The target is a DUF2255 domain-containing protein, or possibly one domain of it, and the binder is a 116-residue nanobody.

Target sequence: MTVQELETLVQSKKVHQIRCGDHRFIDITIVATEGRFFVRQYKFRKRSWYDAFLVNPEGAMKIGDLEVEIKGVVPDDIDQVNPKVNKAYRKLLGLIYPAMRLTYDTKKHEASTLELVPTL

Starting nanobody: EVQLVESGGGLVQAGGSLGLSCSASGLTSSFLYMGWYRQAPGKQREFVARITKGGRTFYADTVKGRFTISRDNAKNTVYLQMNSLKPEDTAVYYCSSFSRGTPDYWGQGTLVTVSS

Predicted starting complex, target first:
């Protein structure tokens, strides 16, 4: 499977999951832009999936029935990619995304951008 | 091809310090991070520390405050300074690297023995 095929699949499905290490899969919205894949937090509590990836980057993402091994990393270019990630979420979720951003800390949300790097 | 060579392992008394280094060759612009893992006899390999291309660091809870990972970009070398060593830190320490679109690369390992 190519990165482009995976990007198309992620963009075509609404229900995605991620798993860090040996933890269980959780529901999350994965977005794709320019051949890269990202997730963000909406709830900011201790022992989150985000915190787990900071320690152990190994994991998986699930798109429909397809499971792909990934590493979850904080992108070094987060300030450059965040505008693109914003657009990708808005494209996927439509008007739901701006409405959701009115209910939570936008700065914390954007700071929580995690890149999912597939090991294809 | 990426090649990673560890050095600095040895025997040290509990409470002591030891510095490890990992010399890298063949890293490309797709390089994301380098790190250290360790494997004690009969145990699974475990994460110790990671440093990204941009210099951000991450540590396992068991080593926070005692170990420091750092990087010399000019020498393509990653260091692990280990202080306040304990017998449970005894392991083979492996250097690793990760880049987009490639498998992980691993060094040969260097043995650290911490005696009581």
């Amino acid at each position: 499977m190519t990165v482009q095929e995976l990007e198309t699949l992620v963009q075509s499905k609404k229900v995605h999951q991620i798993r860090c290490g040996d933890h269980r899969f959780i529901d999350i919205t994965i977005v794709a832009t320019e051949g890269r894949f990202f997730v963000r937090q909406y709830k900011f509590r201790k022992r989150s999936w985000y915190d787990a990836f900071l320690v152990n980057p190994e994991g998986a993402m699930k798109i429909g029935d397809l499971e792909v091994e990934i590493k979850g990393v904080v992108p070094d270019d987060i300030d450059q990619v965040n505008p693109k990630v914003n657009k990708a979420y808005r494209k996927l979720l439509g008007l739901i995304y701006p409405a959701m951003r009115l209910t939570y800390d936008t700065k914390k949300h954007e700071a929580s951008t995690l890149e999912l790097v597939p090991t294809l | 091809e990426v090649q990673l060579v560890e050095s600095g392992g040895g025997l040290v008394q509990a409470g002591g310090s030891l510095g490890l280094s990992c010399s890298a060759s063949g890293l490309t612009s797709s390089f994301l991070y380098m790190g250290w893992y360790r494997q004690a006899p009969g145990k699974q390999r475990e994460f110790v520390a990671r440093i990204t291309k941009g210099g951000r660091t991450f540590y396992a809870d068991t080593v926070k405050g005692r170990f420091t990972i750092s990087r010399d970009n000019a020498k393509n070398t990653v260091y692990l300074q280990m202080n306040s060593l304990k017998p449970e830190d005894t392991a083979v320490y492996y250097c690793s690297s990760f880049s987009r679109g490639t498998p992980d690369y691993w060094g040969q390992g260097t043995l650290v023995t911490v005696s009581s």

The target's site spans a helical patch (F53, L54, V55), strand residues (R36, E58, K71, V73, E115, V117) and loops carrying P57, V74 to D76 and T119. Numbering is sequential along each chain, not by an antibody scheme. All structures and binding outcomes here are computed predictions, with no assay behind them. Each step makes replacements in the nanobody and is compared with the reference, the best design so far.

The first step combines Y33M, G54R and R100I, and is predicted to be very harmful. In the starting design, Y33 in CDR1 rests on target K71 and V73, the backbone of G54 in CDR2 hydrogen-bonds to target D76, and R100 in CDR3 forms a salt bridge with target E115. The variant has no reliable binding pose, and no single replacement can be blamed.

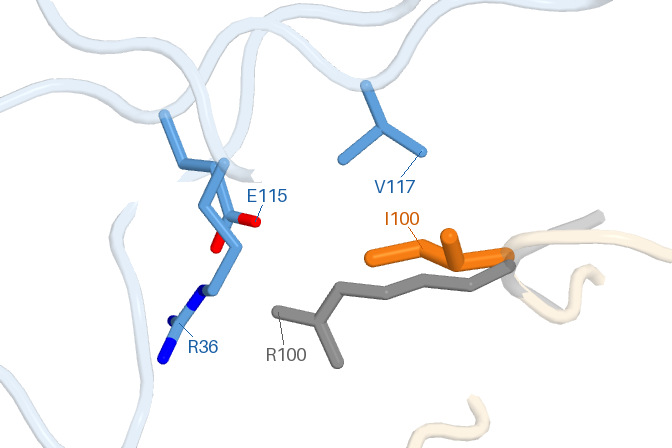
R100I overlaid on the reference pose, with the old side chain gray, the new one orange and target R36, E115 and V117 blue. Each close-up shows one of several predicted models, with close polar atoms joined by dashes; the description keeps to bonds found in a majority of the models.

Y33N alone is also predicted to be very harmful. The model cannot place this variant with confidence, which suggests that a small polar amide is a poor substitute for a ring lying against target K71 and V73.

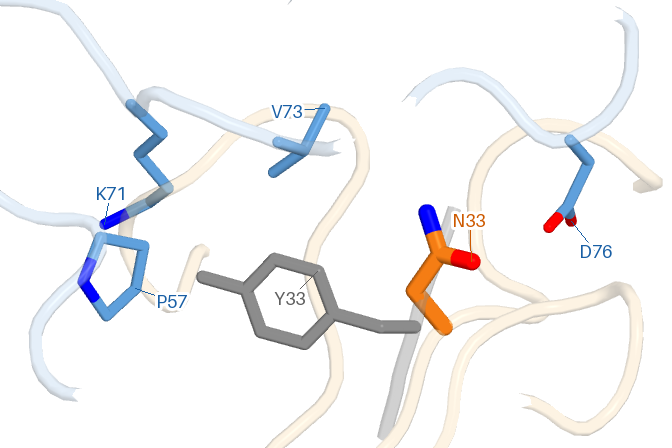
Y33N overlaid on the reference pose, with target P57, K71, V73 and D76.

R100H is predicted to be strongly harmful. Arginine pairs with target E115, despite the like charge of target R36 nearby. Histidine is shorter and mostly neutral, so it probably cannot keep that pairing, and no dependable pose remains.

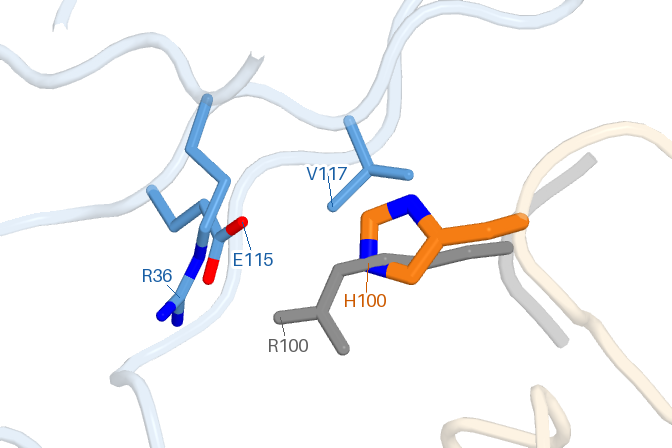
R100H with target R36, E115 and V117.

F58Y, in CDR2, is predicted to be very helpful and becomes the reference. Either ring sits against target L54, and the contact changes lie elsewhere. Framework Y37 now touches and hydrogen-bonds to target E58, and framework F47 reaches target P57. Binder D104 is no longer close to the like charge of E58, while binder R50 loses its hydrogen bond to the L54 backbone. The added hydroxyl may favor a slightly different seating of the nanobody.

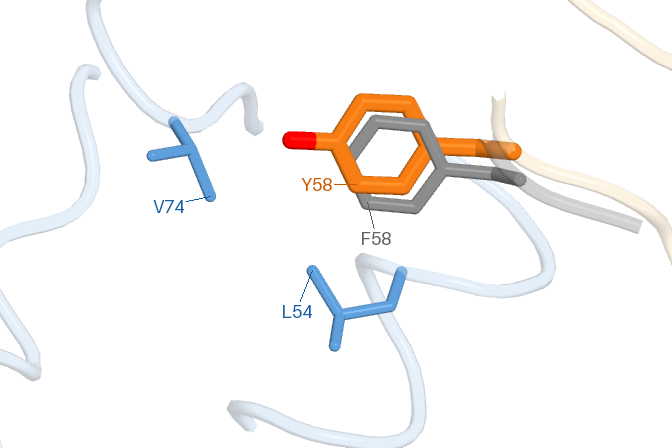
F58Y with target L54 and V74.

Next comes R100Y, predicted to be very harmful. The arginine lies against target R36 and bridges to E115. With tyrosine the pose is uncertain, so this design apparently depends on something arginine supplies, perhaps its charge.

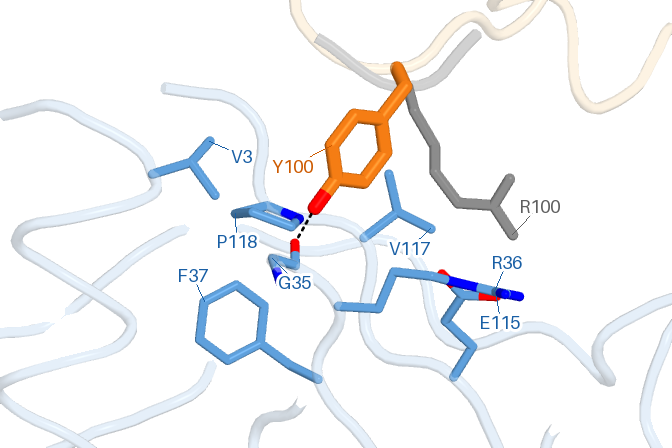
R100Y with target R36, E115, V117 and their neighbors.

L32I, in CDR1, is predicted to be helpful and is carried forward. Leucine touches target V117, whereas isoleucine touches both V117 and V73, and binder R50 gains a hydrogen bond to the backbone of target F53. The branched shape seems to suit this pair of valines.

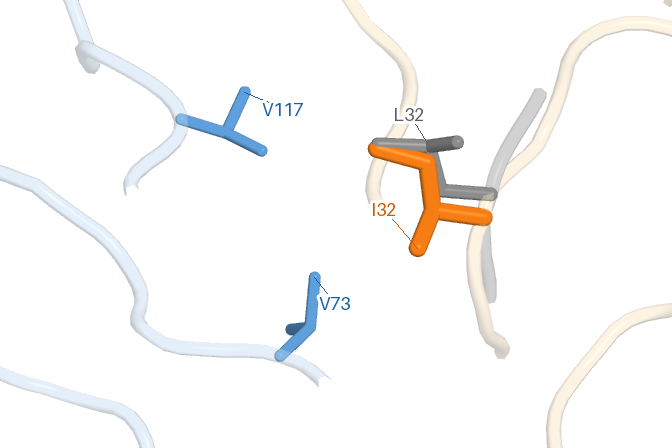
L32I with target V73 and V117.

In CDR3, F98I is predicted to be harmless but brings no gain, so F98 stays. The ring spans target K71, V117 and T119, while isoleucine reaches only K71. Binder Y33 also loses touch with K71, and R100 settles against target R36. These lost contacts evidently cost little.

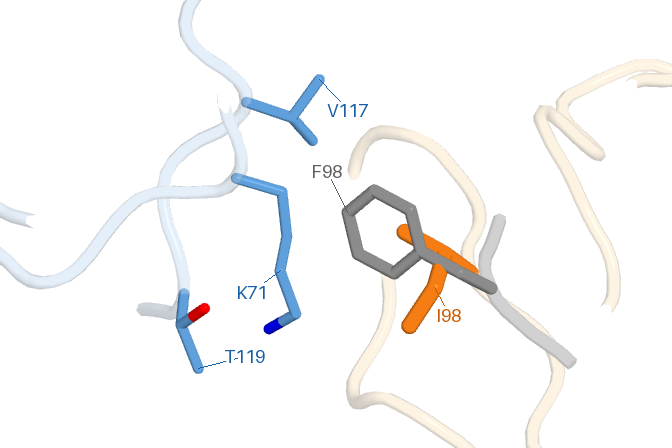
F98I with target K71, V117 and T119.

Y33F is likewise predicted to be harmless, scarcely differing from the reference, and is not adopted. Both rings lie on target K71 and V73, which suggests that the ring does the work and the hydroxyl is dispensable.

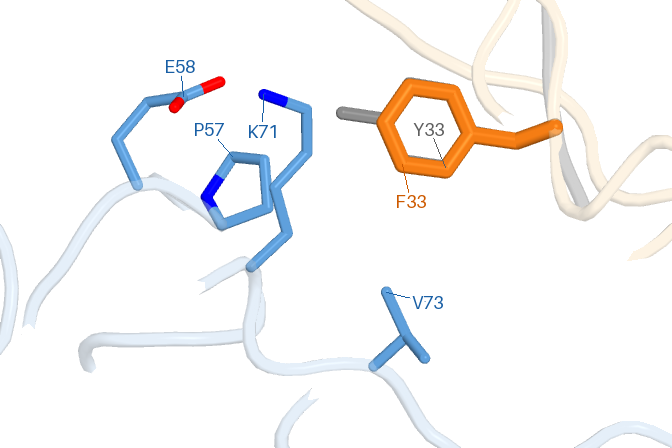
Y33F with target P57, E58, K71 and V73.

With R100V, the replacement is predicted to be severely harmful. A short hydrocarbon side chain cannot form the salt bridge to target E115, and the model finds no convincing pose.

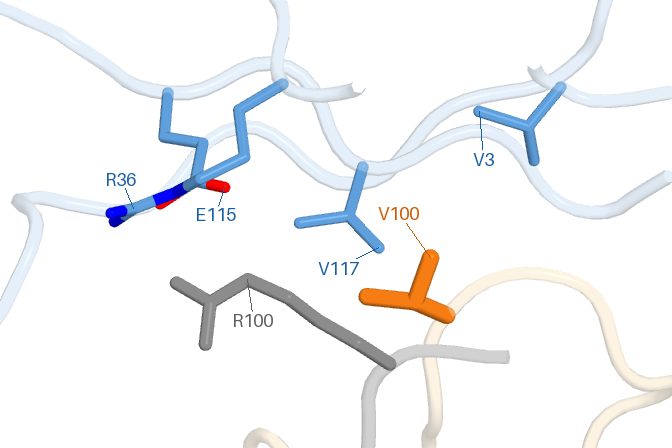
R100V with target V3, R36, E115 and V117.

Together, R56L, Y59P and D104N are predicted to be very harmful. In CDR2, R56 grazes target V74, P75 and D76, and Y59 grazes L54 and V55; neither new residue holds a steady contact. In CDR3, D104 has a salt bridge to target K71, whereas asparagine only brushes K71 and E58. Binder T52 also loses its hydrogen bond to target D76. The lost polar links or a backbone constrained by proline could be responsible, but the step does not separate them.

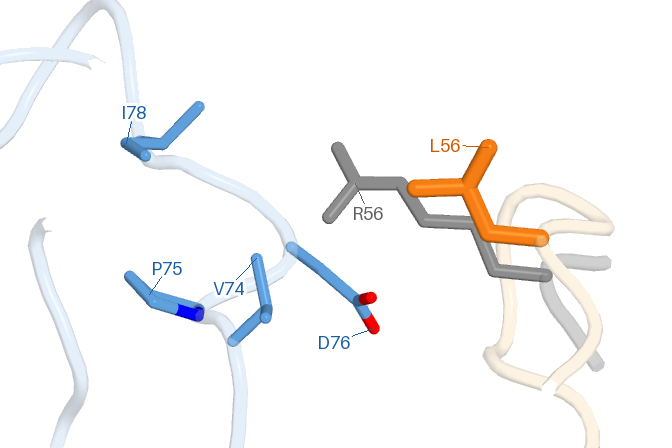
R56L with target V74, P75, D76 and I78.

R100E is predicted to be very harmful. Glutamate could in principle pair with target R36, but it also sets a negative charge beside E115, the arginine's partner. No trustworthy pose emerges.

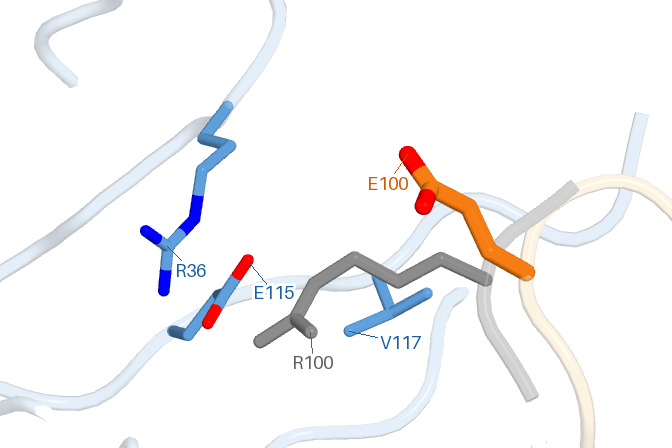
R100E with target R36, E115 and V117.

The combination of Y33F, G54T and R100Y is predicted to be helpful, and all three enter the reference. F33 keeps the contacts with target K71 and V73. T54 retains glycine's backbone hydrogen bond to target D76, adds another through its side chain and packs against that aspartate, while the backbone of binder K53 bonds to D76 too. Y100 trades the salt bridge for hydrogen bonds to target R36 and E115 and lies against E115 and V117.

R100Y was very harmful alone in an earlier design, so its effect depends on the surrounding residues. A firmer hold on D76 may let the tyrosine settle, though this step cannot apportion the credit.

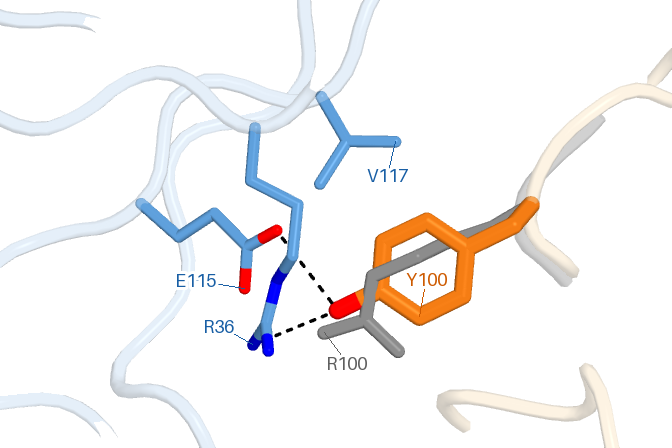
R100Y in the three-replacement variant, with target R36, E115 and V117.

R56M, Y59R and F98M as a group are predicted to be strongly harmful. In the reference, R56 hydrogen-bonds to the backbone of target P75, Y59 lightly touches L54 and V55, and F98 covers K71, V117 and T119. Methionine cannot donate R56's hydrogen bond, but with three replacements and no reliable pose, the cause stays open.

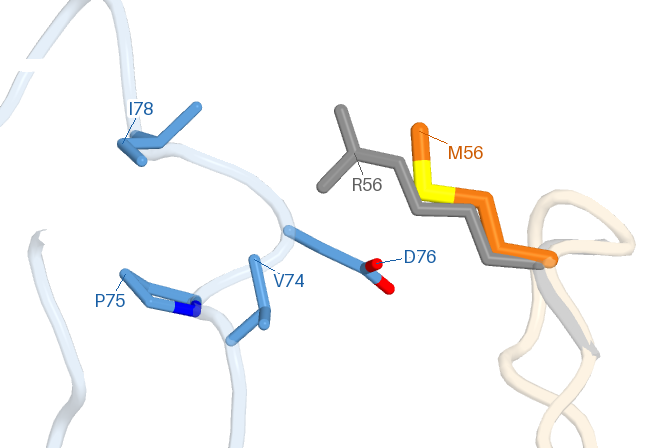
R56M overlaid on the reference pose, with target V74, P75, D76 and I78.

G101D, in CDR3, is predicted to be harmful. Glycine just brushes target L120, and aspartate makes no lasting contact. So small a loss explains little; the loop may need glycine's flexibility, or the added charge may be unwelcome.

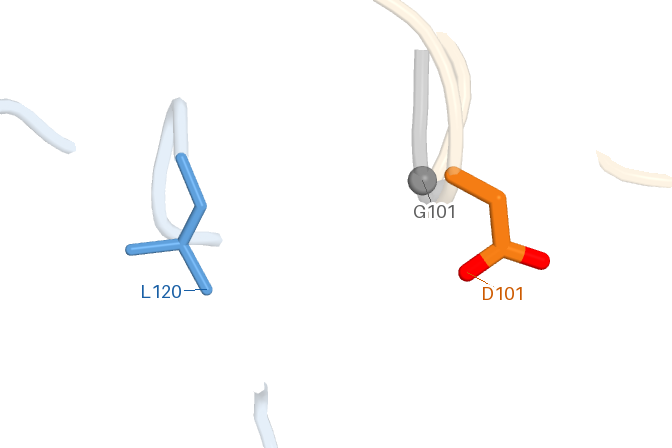
G101D with target L120.

F33Y, which restores the hydroxyl, is predicted to be harmful. Both rings still rest on target K71 and V73, so the contacts do not explain the difference. The two were about equal earlier, and the preference for phenylalanine appears only with T54 and Y100 present.

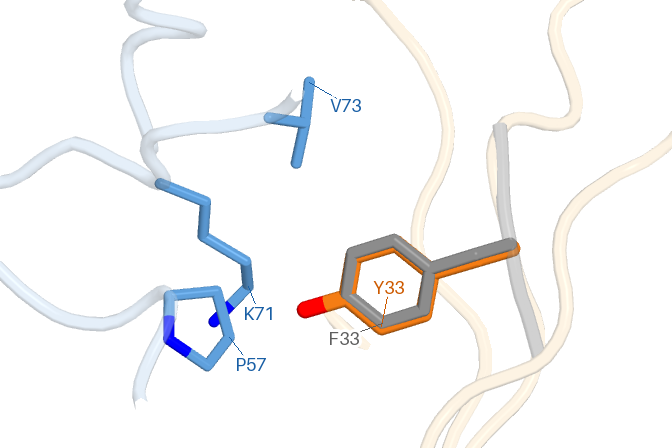
F33Y with target P57, K71 and V73.

R50I, in CDR2, is predicted to be very harmful. The arginine lies against target P57, and with isoleucine the nanobody cannot be placed confidently. Its reach or polar tip may matter, since it also bonded to the backbone of the target's helical patch in earlier designs.

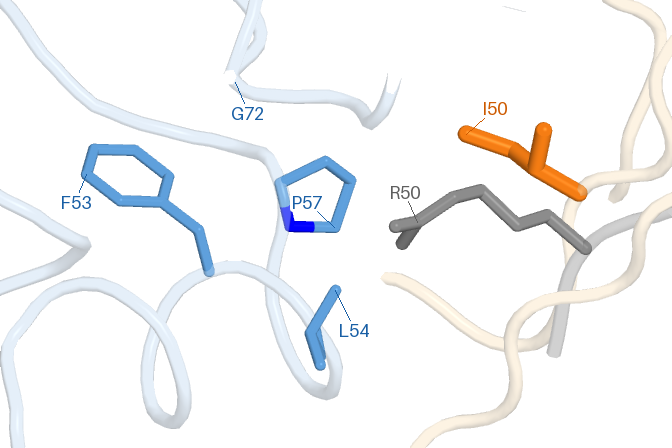
R50I with target F53, L54, P57 and G72.

The best design overall carries L32I, Y33F, G54T, F58Y and R100Y. It is predicted to bind far better than the starting nanobody, with a confidently modelled interface.

Final sequence: EVQLVESGGGLVQAGGSLGLSCSASGLTSSFIFMGWYRQAPGKQREFVARITKTGRTYYADTVKGRFTISRDNAKNTVYLQMNSLKPEDTAVYYCSSFSYGTPDYWGQGTLVTVSS

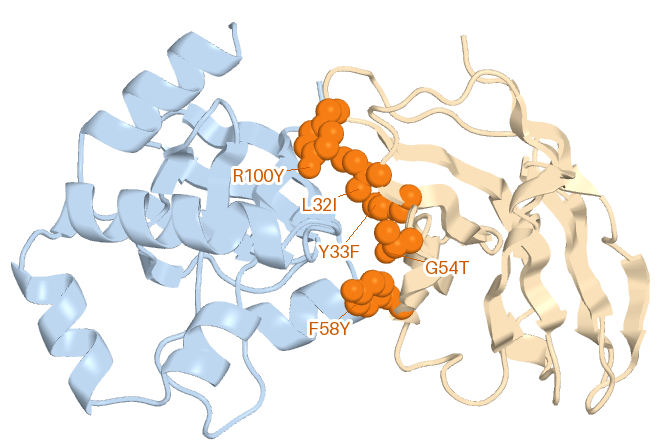
The final complex, with the target pale blue, the binder pale orange and side chains that differ from the start as orange spheres.

The predictions favor a binder that covers the target's nonpolar surface and meets the charged residues around it with polar groups. Over target K71, V73 and V117, they favor isoleucine at binder position 32 and an aromatic ring at 33, preferably phenylalanine in the final setting. Position 98 contacts the same area and tolerated isoleucine in an earlier design. Around target L54 to E58, they favor tyrosine at binder position 58, the largest single gain, and arginine at 50, with framework Y37 and F47 adding contacts.

At target D76, the favored design offers hydrogen bonds from binder T52, T54 and the K53 backbone. Binder R56 bonds to the backbone of target P75, and D104 pairs with target K71, though neither was replaced alone. Facing target R36 and E115, binder position 100 favors a long side chain that can bond to E115: arginine, or tyrosine in the company of F33 and T54.

The predictions argue against asparagine at binder position 33, isoleucine at 50, aspartate at 101, and histidine, valine or glutamate at 100. They also caution against assuming that a replacement behaves the same way once other positions have changed.